The target is a bacterial N-acylneuraminate cytidylyltransferase.

Target sequence: MADEAEGTVLALIPARGGSKGVPGKNVREVAGKPLIAWTIEAARQATCIDRIVVSSDDAVILDVARAWGAETPFVRPAELARDETPGTDVVLHALQQLPGVAWVVLLQPTSPLRTAQDIDAAYALCQEKDAPACVSVTEVATPPWWMFRLSDEGRLRSFLPESERPQRRQEAPPLYALNGAVYVARADWLRRTRSFLTDETLAYVMPAERSIDIDTPLDLTTAACLLRERLPHGGA

Starting nanobody, numbered sequentially along its chain: QLQLVESGGGLVQAGGSMRLSCAASGTVSARQMGWHRQAPGKQRELVAKITKYMTYYDDSVKGRFTISRDNTKNTVYLQMNSLKVEDTAVYYCAARSSDDDTPPYWGQGTQVTVSS

The predicted pose of the binder on its target:
């Protein structure tokens, strides 16, 4: 009886066609490859990943995804391709289309610097700690006690209660923010909770230089520079 | 516990071919199976991977190496063509654990030496 002890570990790459910040973002060339291809290649190289699926409403994105080795077994419904669509709804739709998935690893194409090793490490944490989910985070550069709102008149207003502020910035405890690069969850758990983020969710800490999220042309420039540093210097 | 035994390594001239085999003590058909290599002084690197759904090849070997499996013999192969001196390494077979809380199973490795 093959497969009785294991199910599929699915890498799911959501990539809708409508991008407001950078038009055609997911297929725009970054350091010699379409943006989405960096994520497809990381997933292919990751030792934990059995299957790679791109979820998109856009035929061009689906064609590029197939060229780089991802499956496109369905077209994402238009009602799930809106700006306001929760990312978990996209994942739950994919799980509904794909039987036999034990673990899903959501990989956003806007995190091109996340590596195969990051994918494997986040997955391994779930296995080592017997946890149903793990998400990647990065340490924040500015502690929240040094963040402010502005009044209508441009005056500083504390974001957090001033009574809780450490006396010096360097005395603030380390805090972490989601970087959007890796979300791992056991499929049965995710179907039940409908959220990657619960009190059972582990954190995988990533450095800032692998935590870039592409939203603006400046982000593209920064990511391209860092991706080129990884490429071999040989050839023409 | 799954056991993996590699064979087929040895000495070959550059431009030549060699086929590595990995015999598994259990079923390979639904497992993620891989070949890794470690050259002297370097870290072990993934060379090729086969799953139920896909194959993967490192860019340095794409077009020259082919991973395959024979489910009736519980054996995974790496066909290596157009070998280069830089392919010299110890080659390891790996299998993803059937138990999600254990590390991958590794074979003992087989030496491949490509002479100029």
């Amino acid at each position: 009886m093959a497969d009785e002890a294991e199910g599929t570990v699915l890498a799911l790459i959501p990539a809708r066609g409508g991008s407001k910040g950078v038009p055609g973002k997911n297929v725009r060339e970054v350091a010699g490859k379409p943006l989405i291809a960096w994520t497809i290649e990381a997933a292919r190289q990751a030792t934990c990943i059995d299957r790679i699926v791109v979820s998109s409403d856009d035929a061009v994105i689906l064609d590029v995804a197939r060229a780089w080795g991802a499956e496109t077994p369905f077209v994402r419904p238009a009602e799930l391709a809106r700006d306001e669509t929760p990312g978990t709804d996209v994942v739950l739709h994919a799980l509904q289309q794909l039987p036999g998935v034990a673990w899903v690893v959501l990989l956003q194409p806007t995190s091109p610097l996340r590596t195969a090793q990051d994918i494997d490490a986040a997955y391994a944490l779930c296995q080592e700690k017997d946890a149903p989910a793990c998400v990647s985070v990065t340490e924040v550069a500015t502690p929240p006690w040094w963040m402010f709102r502005l009044s209508d008149e441009g005056r500083l207003r504390s974001f957090l209660p001033e009574s809780e502020r450490p006396q010096r910035r360097q005395e603030a405890p380390p805090l972490y923010a989601l970087n959007g690069a890796v979300y791992v969850a056991r499929a049965d758990w995710l179907r039940r909770t409908r959220s990657f983020l619960t009190d059972e969710t582990l954190a995988y800490v990533m450095p800032a230089e692998r935590s870039i999220d592409i939203d603006t042309p400046l982000d593209l420039t920064t990511a391209a520079c860092l991706l080129r540093e990884r490429l071999p210097h040989g050839g023409a | 516990q799954l056991q993996l035994v590699e064979s087929g390594g040895g000495l070959v001239q550059a431009g030549g071919s060699m086929r590595l085999s990995c015999a598994a003590s259990g079923t390979v058909s639904a497992r993620q199976m891989g070949w890794h290599r470690q050259a002297p002084g370097k870290q072990r690197e993934l060379v090729a991977k086969i799953t139920k759904y896909m194959t993967y090849y490192d860019d340095s070997v794409k077009g020259r190496f082919t991973i395959s499996r024979d489910n009736t013999k519980n054996t995974v192969y790496l066909q290596m063509n157009s070998l280069k001196v830089e392919d010299t390494a110890v080659y390891y077979c790996a299998a993803r654990s059937s138990d999600d809380d254990t590390p991958p199973y590794w074979g003992q490795g087989t030496q491949v030496t490509v002479s100029s």

All structures described here, and all gains, losses and neutral effects, were computed rather than measured.

## Step 1: Proline at position 55

The first mutation put proline in place of Thr55, in the binder's CDR2 loop, and predicted binding was impaired relative to the starting design. Thr55 had only grazed Arg44 of the target, yet the variant could not be placed on the target with confidence. So slight a contact hardly explained the loss. Proline restricts the backbone and lacks an amide hydrogen, so it may have disturbed the stretch between binder residues Met54 and Tyr56, both of which lay against the target. The starting design remained the current lead.

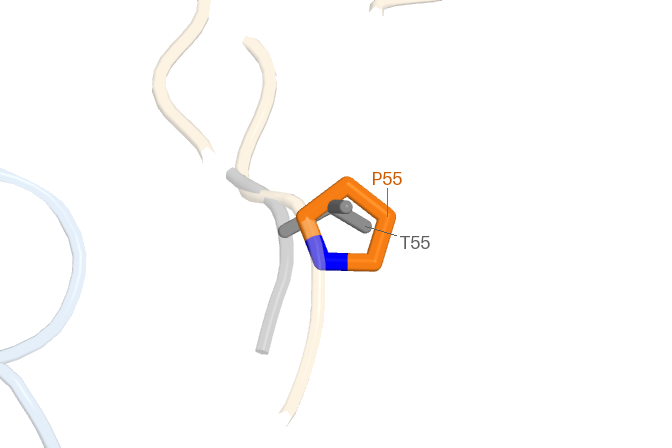
Proline (orange) in place of Thr55 (gray), overlaid on the earlier design's pose, with no target residue (otherwise blue) near enough to be drawn. Only one of the repeated predictions is pictured each time, with dashes for its possible hydrogen bonds; some don't hold up in repeat predictions, and the text doesn't count them.

## Step 2: Serine at position 101

Serine in place of Asp101, in CDR3, was computed to bind better than the current lead. Both side chains merely brushed target Gln127, but hydrogen bonds appeared nearby, from binder Arg96 to the backbone of target Cys48 and from binder Asp100 to target Tyr123. Removing one charge from a run of three aspartates may have eased repulsion within the loop and let it settle against the target. The mutation was carried forward.

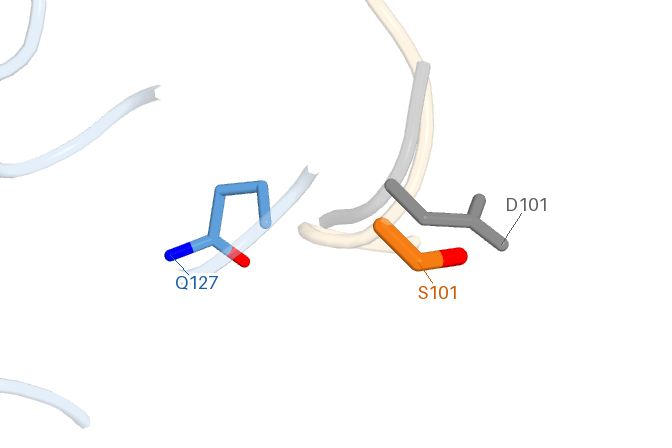
Serine in place of Asp101, beside target Gln127.

## Step 3: Glycine at position 52

Against the current lead, glycine in place of Lys52 in CDR2 was predicted to make a far poorer binder. The lysine had held no lasting contact with the target, and the variant gave no reliable model of the complex, so contacts did not explain the result. Glycine may have loosened the loop, or the positive charge may have been useful near the target's acidic N-terminal segment. Lys52 was retained.

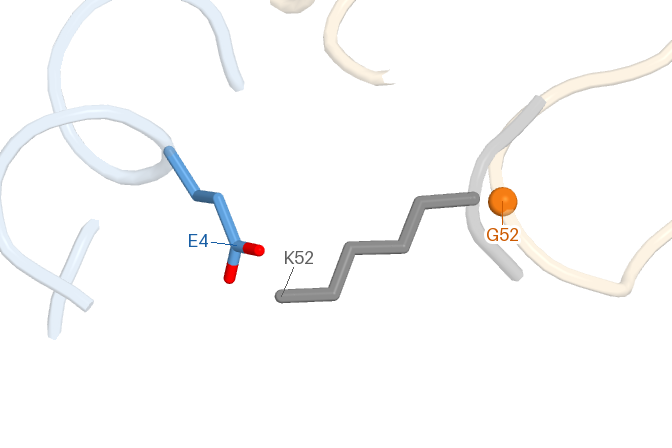
Glycine in place of Lys52, overlaid on the earlier design's pose, with target Glu4.

## Step 4: Proline at position 55, with Ser101

Proline in place of Thr55, now tested alongside Ser101, looked like a large setback in the predictions. In the current lead, the backbone of this CDR2 residue formed a hydrogen bond with target Arg44, whereas the variant had no well-defined binding position. The proline ring was probably incompatible with the backbone geometry that supported this bond, and the mutation was again set aside.

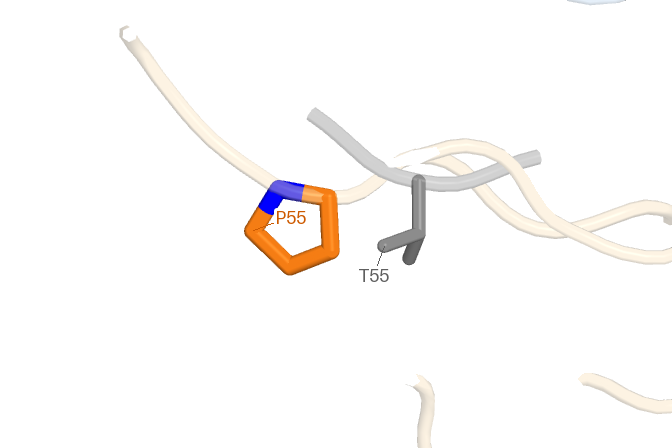
Proline in place of Thr55, with no target residue near enough to be drawn.

## Step 5: Tyrosine at position 49

With tyrosine in place of Lys49 in CDR2, the modelled complex was far less stable than that of the current lead. The lysine had formed hydrogen bonds to the backbone of target Arg44, Ala46 and Ile49, where a helix gives way to a loop. Helix ends of this kind expose carbonyl oxygens, which suit a compact, positively charged ammonium group. A bulky, neutral ring presumably could not take over that role, and no convincing bound arrangement emerged. Lys49 stayed.

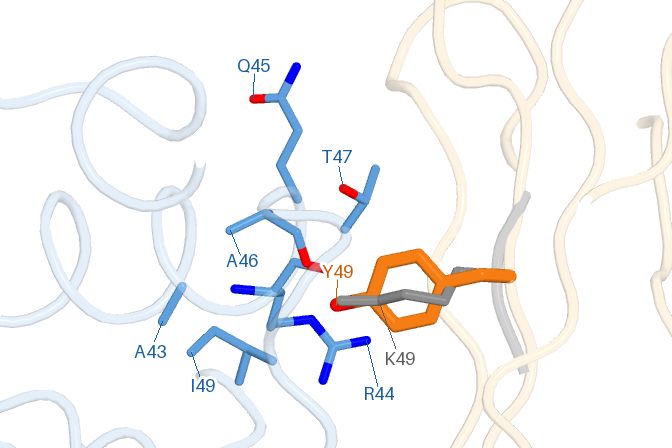
Tyrosine in place of Lys49, overlaid on the earlier design's pose, with target residues including Arg44, Ala46 and Ile49.

## Step 6: Serine at position 53

Predicted binding was severely impaired when the current lead received serine in place of Tyr53. This CDR2 tyrosine had rested against target Asp50 and Arg51, and without it the binder's placement became uncertain. Serine kept a hydroxyl group but had neither the reach nor the broad face of the ring, which suggested that the packing surface mattered. The mutation was dropped.

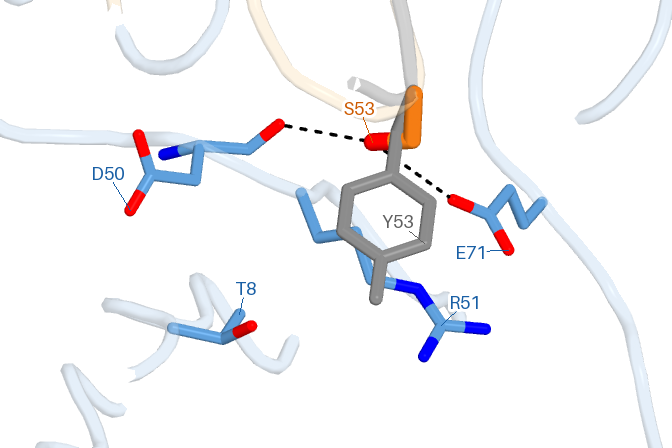
Serine in place of Tyr53, with target Thr8, Asp50, Arg51 and Glu71.

## Step 7: Glutamate at position 52

Glutamate in place of Lys52 was computed to bind far worse than the current lead. As with glycine, there was no persistent lysine contact to lose and no trustworthy complex to inspect. Added flexibility alone could not account for both results, but both mutations removed a positive charge from CDR2. Longer-range attraction to acidic target residues such as Glu4 and Glu6 was therefore a plausible role for the lysine, which was kept.

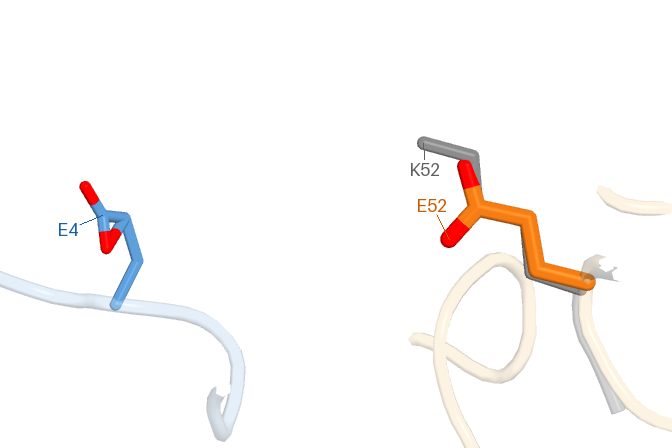
Glutamate in place of Lys52, with target Glu4.

## Step 8: Proline at position 100

Against the current lead, proline in place of Asp100 in CDR3 was predicted to make a far better binder. The aspartate had formed hydrogen bonds with target Trp103 and Tyr123, while the proline made only light contact with these residues and Gln127. The contacts alone thus did not explain the gain. Proline may have stiffened CDR3 in a suitable shape, and it may have spared the cost of stripping water from a carboxylate beside aromatic side chains. The variant, carrying Pro100 and Ser101, became the current lead.

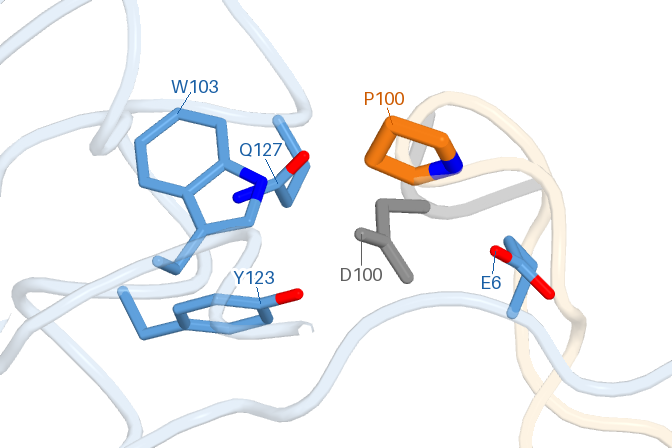
Proline in place of Asp100, with target Glu6, Trp103, Tyr123 and Gln127.

## Step 9: Valine at position 49

With valine in place of Lys49, the complex was expected to be far less stable than that of the current lead. A short, nonpolar side chain could not reproduce the lysine's hydrogen bonds to the backbone of target Arg44, Ala46 and Ile49, and the variant found no dependable position on the target. Since a large ring and a small branched group had both fared badly, the missing ammonium group was a likelier cause than size. The lead was unchanged.

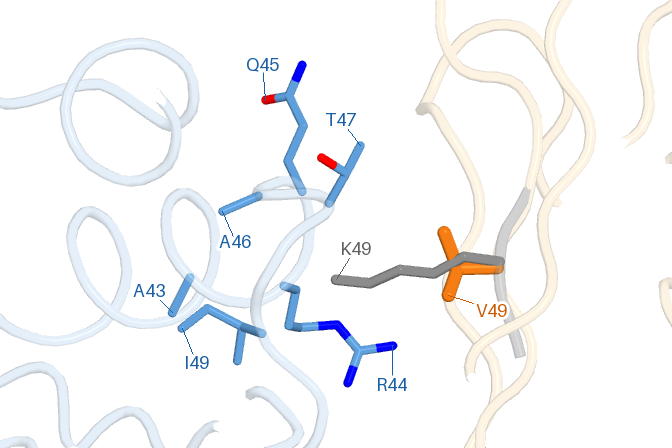
Valine in place of Lys49, overlaid on the earlier design's pose, with target Ala43 through Thr47 and Ile49.

## Step 10: Isoleucine at position 55

Isoleucine in place of Thr55 looked, in the predictions, like a large improvement on the current lead. This CDR2 residue kept its backbone hydrogen bond to target Arg44, and the differences lay elsewhere. Binder Arg31 in CDR1 now packed against target Asp50 and formed a salt bridge with it, while binder Lys52 gained a salt bridge to target Glu6. Binder Arg96 gave up its own salt bridge to Asp50 and its hydrogen bond to the target's Cys48 backbone.

Like threonine, isoleucine is branched at the beta carbon and favors an extended backbone. It may have preserved the geometry that proline disturbed while subtly shifting how the binder sat. Ile55 was carried forward with Pro100 and Ser101.

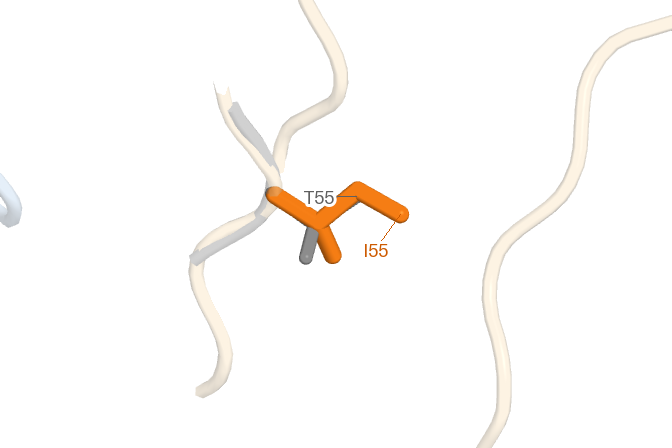
Isoleucine in place of Thr55, with no target residue near enough to be drawn.

## Step 11: Leucine at position 32

Predicted binding was essentially unchanged from the current lead with leucine in place of Gln32, in CDR1. The glutamine had formed hydrogen bonds with target Asp50 and the backbone of target Thr47 and Ile49, whereas leucine simply leaned against Asp50. Binder Tyr53 also gained packing against Asp50, and the salt bridge from binder Lys52 to target Glu6 was lost. Interfacial hydrogen bonds replace bonds to water, so their net worth can be small, and the new packing may have offset their loss. The lead kept Gln32.

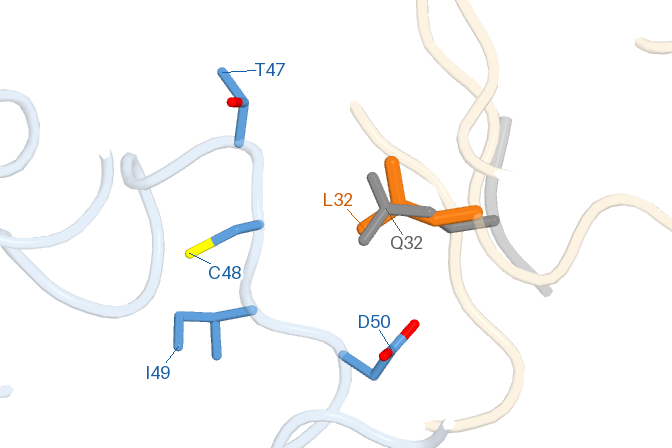
Leucine in place of Gln32, with target Thr47, Cys48, Ile49 and Asp50.

## Step 12: Asparagine at position 56

Asparagine in place of Tyr56, in CDR2, was computed to bind far worse than the current lead. The tyrosine had lain across Arg44 and Gln45 on the target helix. Asparagine still touched Arg44 and added hydrogen bonds to its side chain and backbone, but no longer packed against Gln45.

Elsewhere, binder Arg31 lost its hold on target Asp50 and binder Lys52 its salt bridge to target Glu6, while binder Arg96 returned to Asp50 and the Cys48 backbone. The new polar bonds apparently could not replace an aromatic surface that may also have helped orient the binder. Tyr56 was retained.

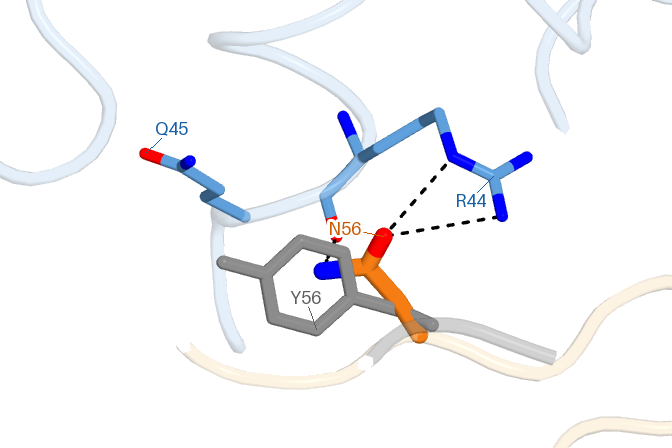
Asparagine in place of Tyr56, with target Arg44 and Gln45.

## Step 13: Aspartate at position 98

Against the current lead, aspartate in place of Ser98 in CDR3 was predicted to leave binding about the same. Either residue only skimmed target Ala5, Glu6 and Gly7. A new negative charge near Glu6 might have been costly, but the side chain probably remained exposed enough for water to screen it. The mutation was not adopted.

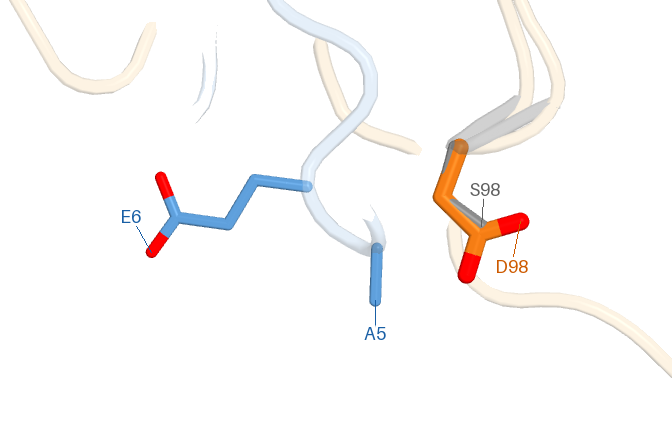
Aspartate in place of Ser98, with target Ala5 and Glu6.

## Step 14: Asparagine at position 32

Asparagine in place of Gln32 looked like an even trade with the current lead in the predictions. The shorter amide kept the hydrogen bond to target Asp50 but lost those to the Thr47 and Ile49 backbone. Other binder residues may have compensated: Arg31 gained a hydrogen bond to the backbone of target Cys48, Tyr53 packed against target Asp50, and Arg96 against target Thr47. Together with the leucine result, this suggested that a well-connected position could still be tolerant. Gln32 stayed.

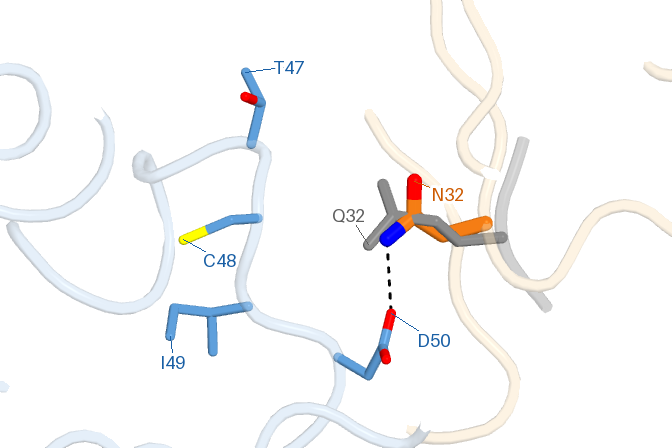
Asparagine in place of Gln32, with target Thr47, Cys48, Ile49 and Asp50.

## Step 15: Threonine at position 98

With threonine in place of Ser98, the modelled complex was about as stable as that of the current lead. Threonine packed against target Glu6, where serine had made only glancing contact with Ala5, Glu6 and Gly7. An extra methyl group against this probably mobile segment seemed to add little, and Ser98 was kept.

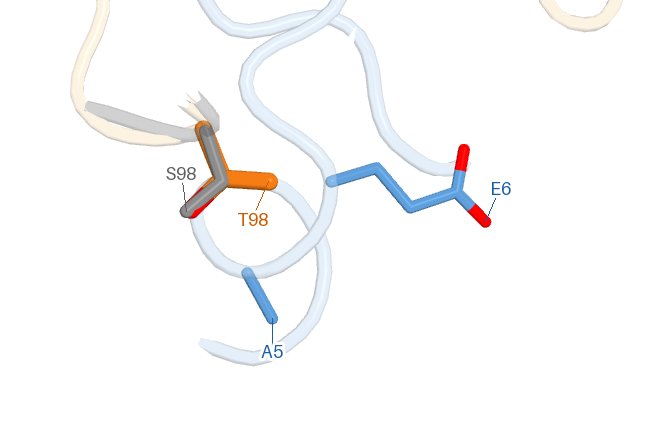
Threonine in place of Ser98, with target Ala5 and Glu6.

## The final design and the target's preferences

The highest-ranked variant was that of step 10, with isoleucine in place of Thr55, proline in place of Asp100 and serine in place of Asp101. It was predicted to bind far better than the starting design, and its interface was modelled with confidence.

Final sequence: QLQLVESGGGLVQAGGSMRLSCAASGTVSARQMGWHRQAPGKQRELVAKITKYMIYYDDSVKGRFTISRDNTKNTVYLQMNSLKVEDTAVYYCAARSSDPSTPPYWGQGTQVTVSS

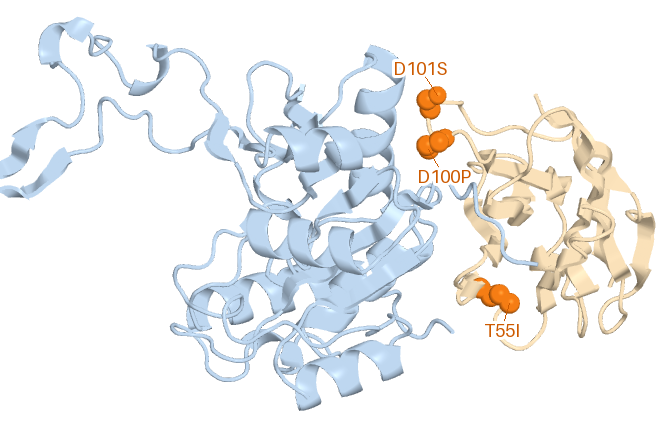
The whole final complex, with the target in pale blue, the binder in pale orange and the side chains that differ from the start as orange spheres.

The predictions favored a binder whose CDR2 gripped the target's helix end and loop from Arg44 to Asp50. They called for lysine at binder position 49 to bond with the target backbone, and for aromatic rings at 53 and 56 to cover target Arg51 and the Arg44–Gln45 pair, respectively. A positive charge was preferred at 52, near target Glu6, and isoleucine was the best residue tried at 55. Binder Leu46, Thr51 and Met54 added packing, and Arg31 and Arg96 engaged the target loop, although none of these was tested by mutation.

In CDR3, the predictions favored uncharged residues over aspartate at 100 and 101. In the final model, Pro100 lay against target Gly7 and Trp103, with its backbone hydrogen-bonded to target Tyr123. Binder positions 32 and 98 tolerated the alternatives tried without benefiting from them. The changes to avoid, by these estimates, were proline at 55, loss of the lysine at 49 or 52, and small polar residues in place of the tyrosines at 53 and 56.